Researcher: The target, a four helix bundle protein from Flavobacteriaceae, presents a helical face where hydrophobic side chains lie among acidic and basic ones. How does a 90-residue minibinder cover the greasy parts while accommodating the charges?

The target sequence is MTSAELEYRLIDFAVGCIKLTKTVVKSFAAEHMSGQLIRSSTSSALNYSESIGASSYRDYINKMQICLKELRESKTNLIIQSKSDFYEDNKATEYLIEEANELVKIFSKSIATSKQNNKKI

The starting binder is DDEKVERARSWLDIIKEALDKLFDAFVYRDDEDDSDRVEELARAILALIRYVLAYFRDNNDDDDDEIKSIMRALRIAEKLVEVILELLRQ

Computed backbone of the complex, before any changes:
Amino acid sequence: MTSAELEYRLIDFAVGCIKLTKTVVKSFAAEHMSGQLIRSSTSSALNYSESIGASSYRDYINKMQICLKELRESKTNLIIQSKSDFYEDNKATEYLIEEANELVKIFSKSIATSKQNNKKI
Amino acid sequence: DDEKVERARSWLDIIKEALDKLFDAFVYRDDEDDSDRVEELARAILALIRYVLAYFRDNNDDDDDEIKSIMRALRIAEKLVEVILELLRQ
């Protein structure tokens, strides 16, 4: 998977999260968690885009670790929302949980590989 | 050049903060007046993003990779604001 393809997936994930909030129940808890979800999911895409032009290995890893942190927060947020009955239909939420899980795996592996390659230098 | 990169990062940070406020306003909107206010905020942010993109397009003669990646992030921000505007019309 190219960096452009991964960036596209992150954007699609963030857009999916934004679209999800159109149907969230009107309660303080649901609205608060939806705001946090949009923030974390969009932050992952923005930080990944910045990592492409990172000025150093350390800057690259820092931005990639931020992406991973935001994706984990998004995944946990979506799971809590799914279990809290914030939506009449959980189909979109379940799809986004699956995608968040896949993205977490991709970033975890990419960071570990980059660290291992840096040690061999 | 480091001054240019710092200015670009500062603009990106300002726009990220504005996006967070837009996302909160979008989620907490309740009526048509709220939707109109969210649209006004979204269009203001969109105009700012486009101004910053045009500024660095015209002023990145060195073709700096860090500025280019910040501009990529700004284009993502632009897309996200456009999605909000589209959803408000539905």
């Amino acid at each position: 998977m190219t960096s452009a393809e991964l960036e596209y997936r992150l954007i699609d994930f963030a857009v999916g999260c934004i679209k999800l909030t159109k149907t969230v129940v009107k309660s303080f808890a649901a609205e608060h968690m939806s705001g946090q979800l949009i923030r974390s999911s969009t932050s992952s895409a923005l930080n990944y885009s910045e990592s492409i032009g990172a000025s150093s290995y350390r800057d690259y890893i820092n931005k990639m670790q931020i992406c991973l942190k935001e994706l984990r927060e998004s995944k946990t947020n979506l799971i809590i929302q799914s279990k809290s009955d914030f939506y009449e239909d959980n189909k979109a939420t379940e799809y986004l949980i699956e995608e968040a899980n896949e993205l977490v795996k991709i970033f975890s592996k990419s960071i570990a590989t980059s660290k291992q390659n840096n040690k061999k230098i | 050049d480091d001054e240019k990169v710092e200015r670009a990062r500062s603009w990106l940070d300002i726009i990220k903060e504005a996006l967070d406020k837009l996302f909160d306003a979008f989620v907490y909107r309740d009526d048509e007046d709220d939707s109109d206010r969210v649209e006004e905020l979204a269009r203001a942010i969109l105009a700012l993003i486009r101004y910053v993109l045009a500024y660095f397009r015209d002023n990145n003669d060195d073709d700096d990779d860090e500025i280019k990646s910040i501009m990529r992030a700004l284009r993502i921000a632009e897309k996200l604001v456009e999605v909000i505007l589209e959803l408000l019309r539905q």

Modeller: Its first and third helices lie against that face. All structures and binding effects here are computed predictions, not experimental measurements. Each mutant is built on and compared with the best design so far, the incumbent.

Researcher: What does D13R do? Binder D13, in helix 1, has no lasting target contact.

Modeller: It is predicted to be neutral. R13 finds no partner either, and although binder R9 loses its salt bridge to target E50, the change makes little difference and is not kept.

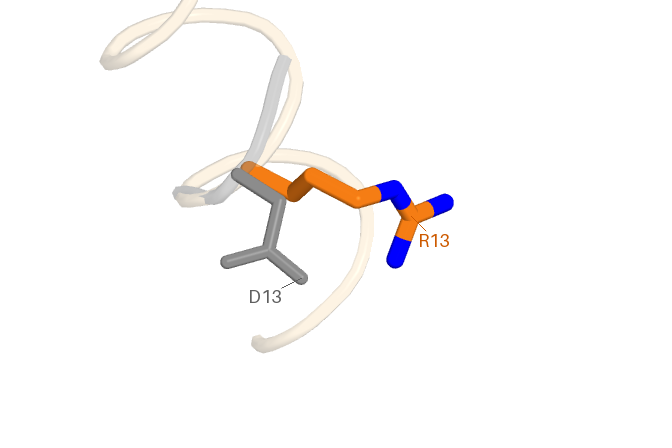
D13R, with no target residue near enough to draw; close-ups show old side chains in gray, new ones in orange and target residues in blue. Only one of the repeated predictions is pictured each time, with dashes for its possible hydrogen bonds; a bond that most other predictions lack is treated as absent in the text.

Researcher: And Y28T? This helix 1 tyrosine rests against target E31 and hydrogen-bonds to the backbone of target H32.

Modeller: Affinity is expected to stay about the same, so Y28 remains. Threonine only grazes E31, which suggests the ring and its hydrogen bond contribute little.

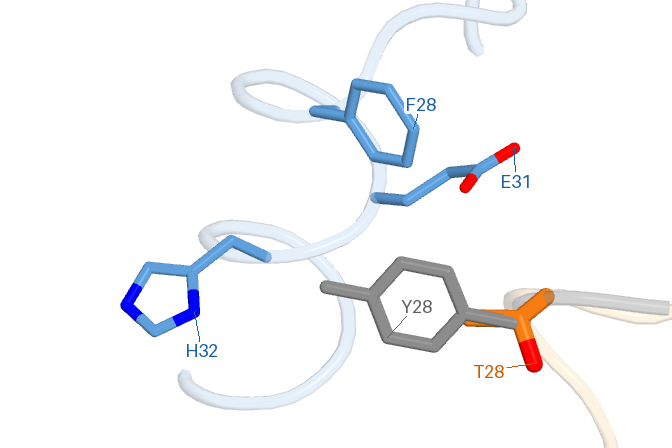
Y28T beside target F28, E31 and H32.

Researcher: Binder K16, in helix 1, touches target L46 and forms a salt bridge with target E50. What about K16E?

Modeller: That is expected to reduce affinity. The L46 contact goes, and an attraction to E50 becomes a meeting of like charges, probably the cost in this setting.

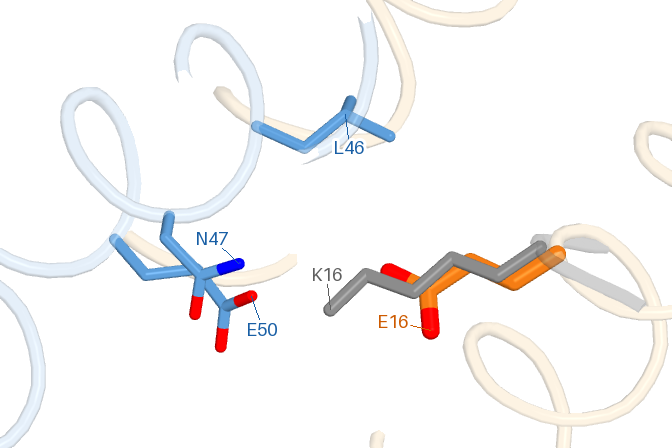
K16E with target L46, N47 and E50.

Researcher: R29A is in the loop after helix 1, where the binder's backbone hydrogen-bonds to target K26.

Modeller: The prediction is neutral, and the incumbent stands. Alanine keeps the bond, which needs no arginine side chain.

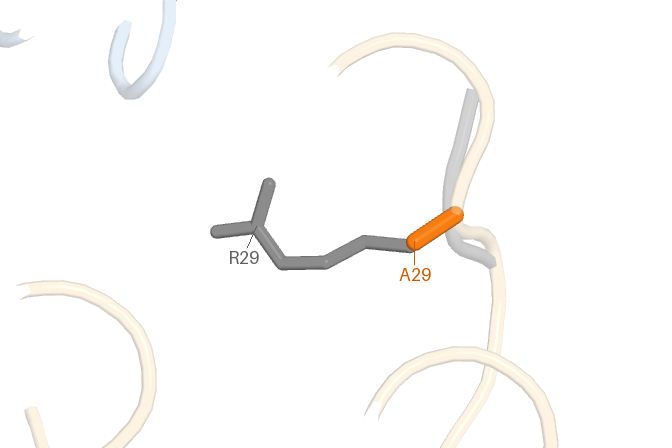
R29A, with no target residue close enough to show.

Researcher: Take R9E, R72D and I76R together. Binder R9 pairs with target E50, while in helix 3, R72 pairs with target E7 and I76 nestles among target E7, I11, A45 and L46.

Modeller: This is expected to be a far weaker binder, and it has no reliable docked arrangement. Plausibly the new acids repel their former partners and arginine suits the largely hydrophobic pocket poorly, but the effects cannot be separated.

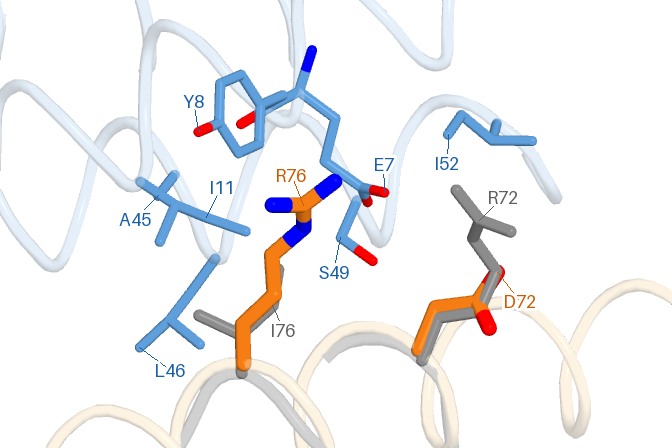
I76R and R72D overlaid on the earlier design's pose, near target E7, I11, A45 and L46.

Researcher: What of F26Q, D65S, A73M and I76Y? Binder F26 brushes target I18 and T21, D65 brushes target G53, A73 makes a backbone hydrogen bond with target S49, and I76 occupies its pocket.

Modeller: The set is predicted to be strongly deleterious, with no trustworthy placement on the target. Larger side chains at 73 and 76 may crowd the interface, though losing the F26 ring could also matter.

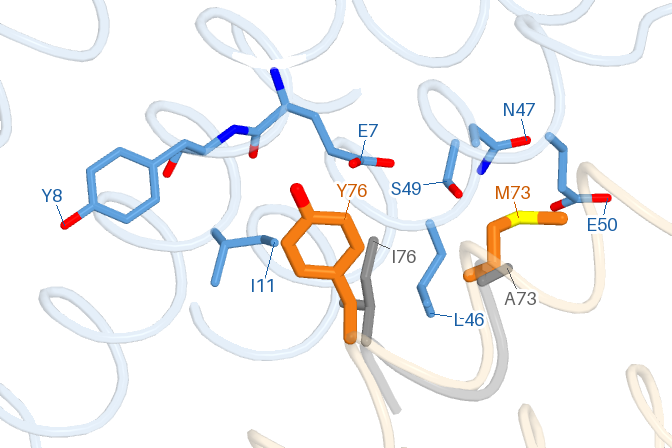
I76Y and A73M superimposed on the earlier design's pose, near target I11, L46, S49 and E50.

Researcher: Consider K16R, Y28K and L87K. Binder K16 meets target L46 and E50, Y28 meets target E31 and H32, and L87, late in helix 3, lies against target I18, K19 and K22.

Modeller: Together they are expected to reduce affinity. R16 keeps its contacts and adds a hydrogen bond to target S43, and K28 still touches E31. However, K87 trades its packing for a bond to the K19 backbone, and binder D24 loses its salt bridge to target R39. Placing a lysine beside the target's lysines may be unfavorable.

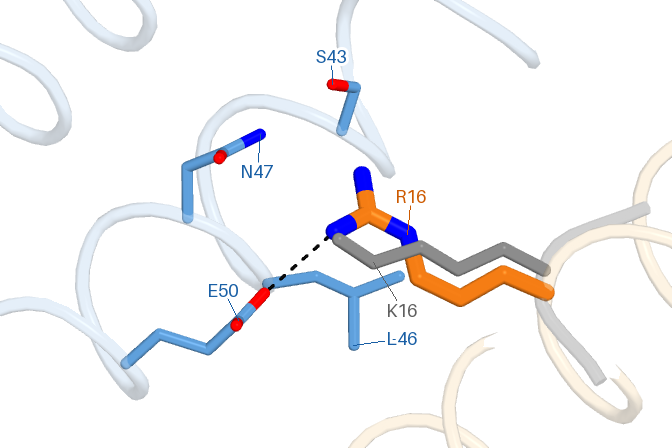
K16R with target S43, L46, N47 and E50.

Researcher: How about D24M, R29A, R43E and L87E? Binder D24 pairs with target R39, R29 bonds to target K26, R43 in helix 2 has no steady partner, and L87 sits by target I18, K19 and K22.

Modeller: This mutant is expected to enhance affinity and becomes the incumbent, with all four changes carried forward. M24 lies over target G35, A29 keeps its bond, E43 stays uninvolved, and E87 touches and hydrogen-bonds to K22. Binder F26 gains target K22 and I38, and binder V83 gains I18. Covering an exposed glycine and setting an acid near lysines both make chemical sense, but neither is isolated.

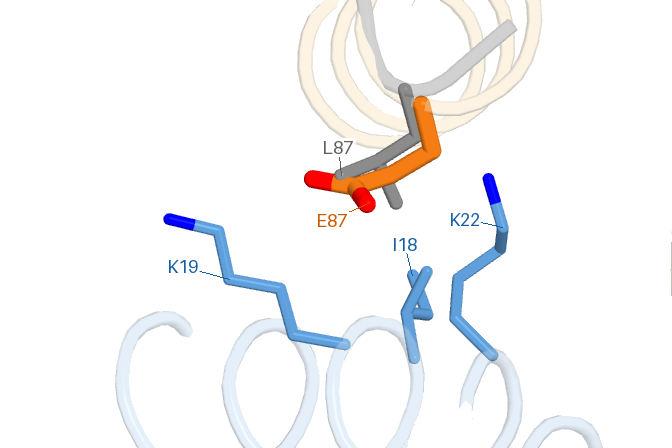
L87E beside target I18, K19 and K22.

Researcher: Now F23Y, Y28F, A29N and L80Q. Binder F23 covers target I38, R39 and T42; Y28 meets target F28, E31 and H32; A29 bonds to target K26; and L80 touches target T42.

Modeller: A much weaker binder is expected. Y23 adds a hydrogen bond to T42, F28 loses its bond to H32, and the other contacts largely persist, so they explain little. Burying polar groups at 23 and 80 might be costly.

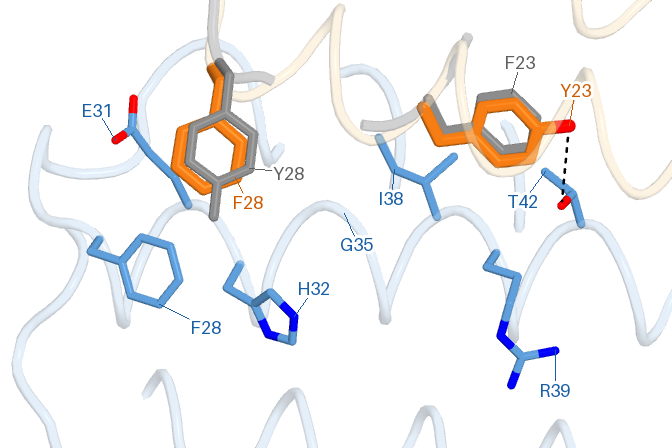
F23Y and Y28F with target F28, E31, H32, I38, R39 and T42.

Researcher: What happens with D20N, M24F and S69D? Binder D20 touches target R39, M24 covers target G35, and S69 in helix 3 adjoins target E50 and G53.

Modeller: They are predicted to be deleterious. F24 spreads across target H32, G35 and Q36, and D69 bonds to the G53 backbone, but N20 nearly leaves R39 and binder F26 loses target K22. Removing an acid near R39 and adding one near E50 could both hurt.

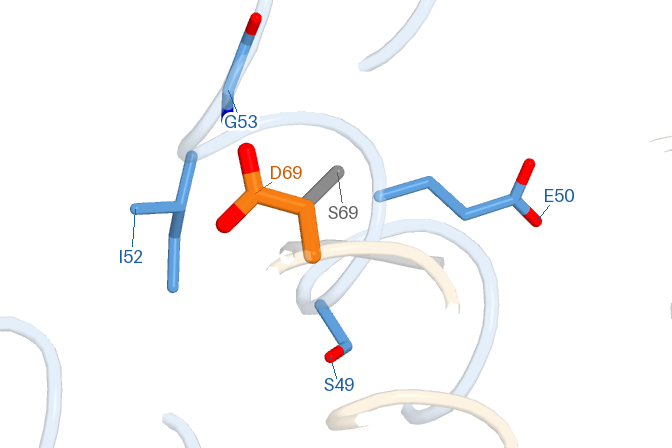
S69D with target S49, E50, I52 and G53.

Researcher: And D20L, D65S, I76L and E87D? The original residues contact target R39, G53 (lightly), the I11 pocket and K22, respectively.

Modeller: Affinity is expected to fall sharply. L20 still touches R39, S65 remains peripheral, and D87 forms a salt bridge with K22. But L76 loses target E7, and elsewhere binder K16, F26 and Y28 each lose an interaction. The fit may depend on isoleucine's shape or on the acid at 20; this mutant cannot say which.

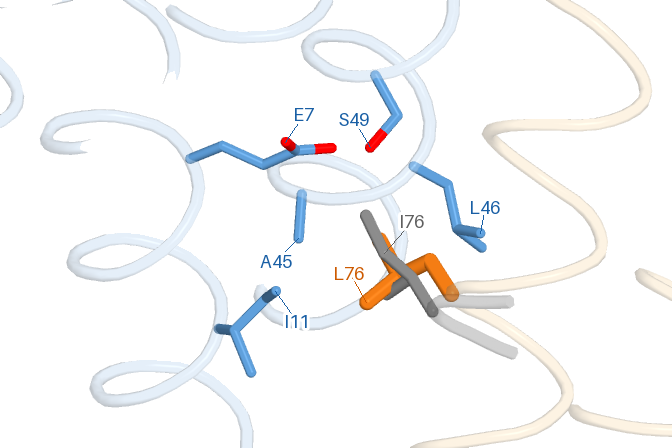
I76L among target E7, I11, A45, L46 and S49.

Researcher: What about E87P alone? Binder E87 lies against target K22, with a backbone hydrogen bond to it.

Modeller: It is expected to reduce affinity. Proline scarcely reaches K22, and binder I84 loses target I18. Lacking an amide hydrogen, proline probably distorts the end of the helix.

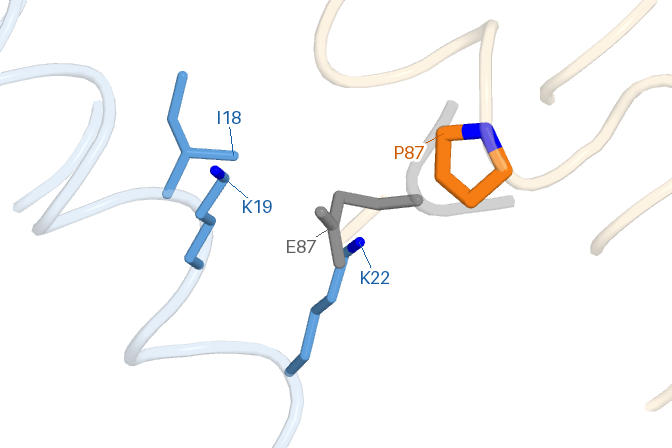
E87P near target I18, K19 and K22.

Researcher: E6R, R50N and E78A alter one residue in each binder helix, none in steady contact with the target.

Modeller: They are predicted to be neutral and are not retained. The replacements make no lasting contacts either.

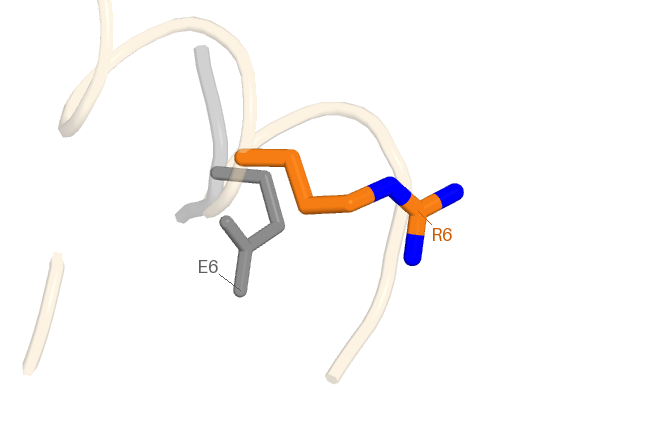
E6R, with no target residue within drawing range.

Researcher: And L88I? Binder L88, near the end of helix 3, has no regular target partner.

Modeller: No real change in affinity is expected, so leucine stays. Isoleucine likewise remains off the interface.

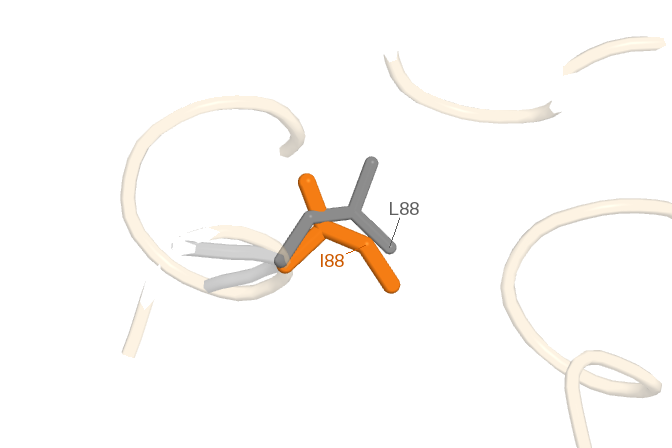
L88I, with no target residue near enough to appear.

Researcher: Suppose F23S, V27E, E87D and L88S are combined. Binder F23 covers target I38, R39 and T42, V27 touches target E31 and S34, E87 meets target K22, and L88 has no partner.

Modeller: The combination is predicted to be severely deleterious and yields no dependable complex. Likely contributors are the space left by the missing ring and the new acid beside E31.

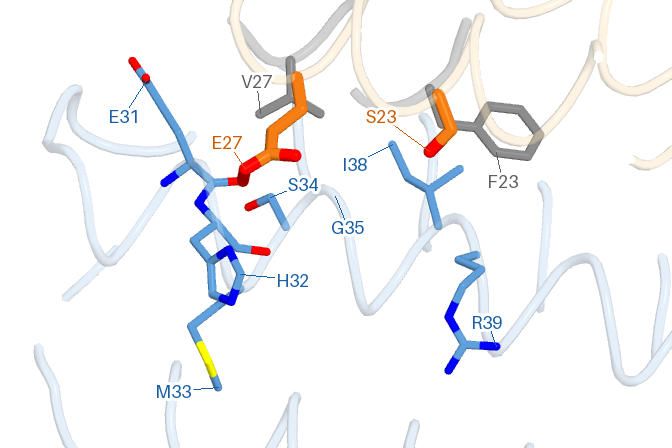
V27E and F23S near target E31, S34, I38 and R39.

Researcher: What about K16E with D61E and K79Y? Binder K16 meets target L46 and E50, while D61 in a loop and K79 in helix 3 have no steady contacts.

Modeller: This is expected to be a stronger binder, and it takes over as incumbent with all three changes. Y79 lies across target I11 and V15, binder L80 gains target A14 and I18, and binder A73 gains L46. E61 makes no contact, and E16 keeps L46 but faces the like charge of E50. Since K16E alone was predicted to be deleterious earlier, I infer that the added hydrophobic coverage outweighs it, though K79Y is not isolated.

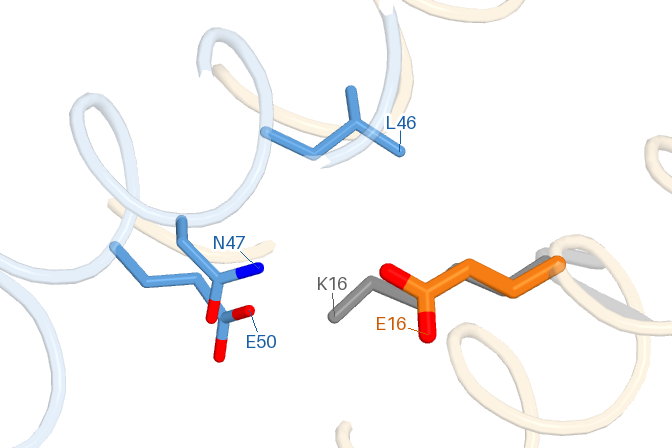
K16E beside target L46, N47 and E50.

Researcher: Then E16D, V27L and A29V? Binder E16 touches target L46, V27 touches target E31 and S34, and both V27 and A29 make backbone bonds to target K26.

Modeller: They are expected to reduce affinity greatly. D16 hardly reaches L46, L27 shifts toward target T21 and I38, and both K26 bonds disappear. Binder F26 also loses I38, so the bulkier residues may displace this end of the helix.

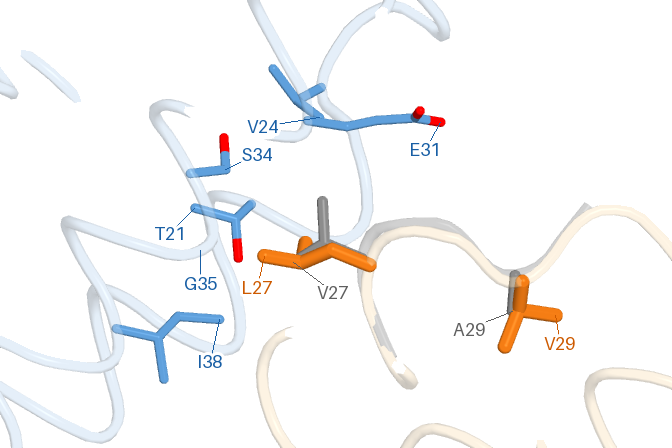
V27L and A29V near target T21, E31, S34 and I38.

Researcher: And S69Y? Binder S69 touches target E50 and hydrogen-bonds to its backbone.

Modeller: It is predicted to be beneficial and is kept. Y69 lies along target S49, I52 and G53, with a backbone hydrogen bond to S49, while binder R72 settles against target E7. The ring probably covers surface that serine cannot reach.

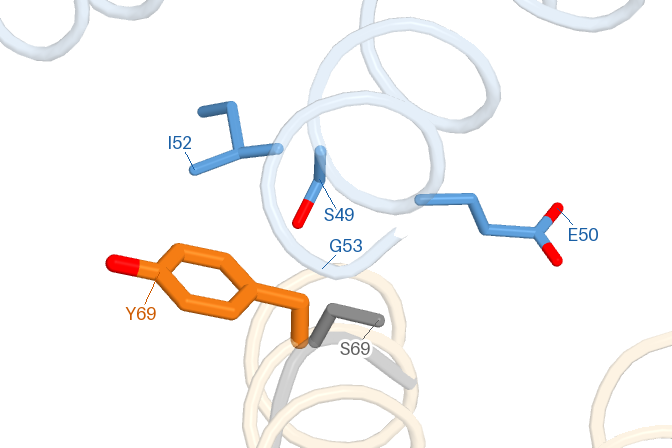
S69Y with target S49, E50, I52 and G53.

Researcher: Which design comes out best overall?

Modeller: That one, which carries K16E, D24M, R29A, R43E, D61E, S69Y, K79Y and L87E. Its interface is modelled with confidence, and it is expected to be a far stronger binder than the start.

Its sequence is DDEKVERARSWLDIIEEALDKLFMAFVYADDEDDSDRVEELAEAILALIRYVLAYFRDNNEDDDDEIKYIMRALRIAEYLVEVILEELRQ

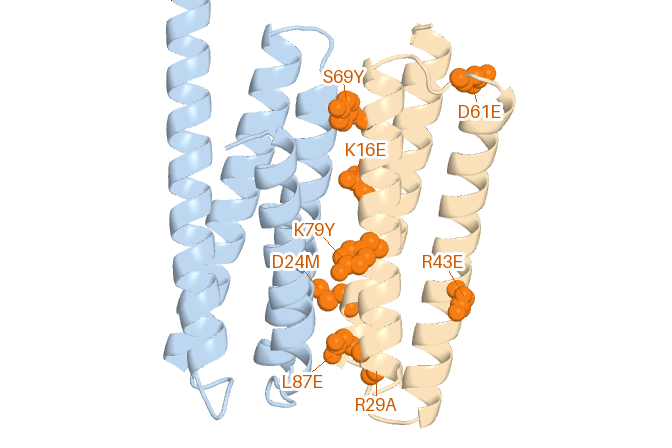
The final complex, with the target pale blue, the binder pale orange and side chains that differ from the start as orange spheres.

Researcher: So what does this target want from a binder?

Modeller: The predictions favor hydrophobic coverage from both contacting helices. In binder helix 1, that means F23 and F26 around target I38, M24 over target G35, and a compact V27, with backbone bonds from 27 and 29 to target K26. In helix 3, it means a small A73, with I76, Y79, L80 and V83 along target I11, A14, V15 and I18, and Y69 over target I52 and G53. Among these, only Y69 is supported by a change made alone.

They also favor complementary charges around that core: binder R72 by target E7, D20 by target R39, and E87 by target K22. Binder position 28 tolerates a smaller side chain, and the tested changes away from the interface matter little on their own. The predictions argue against proline at 87 and, less certainly, against polar replacements at 23 or 80, replacing I76, and extra bulk at 27, 29 or 73. An acid at 16 appears to be a liability that other contacts can offset.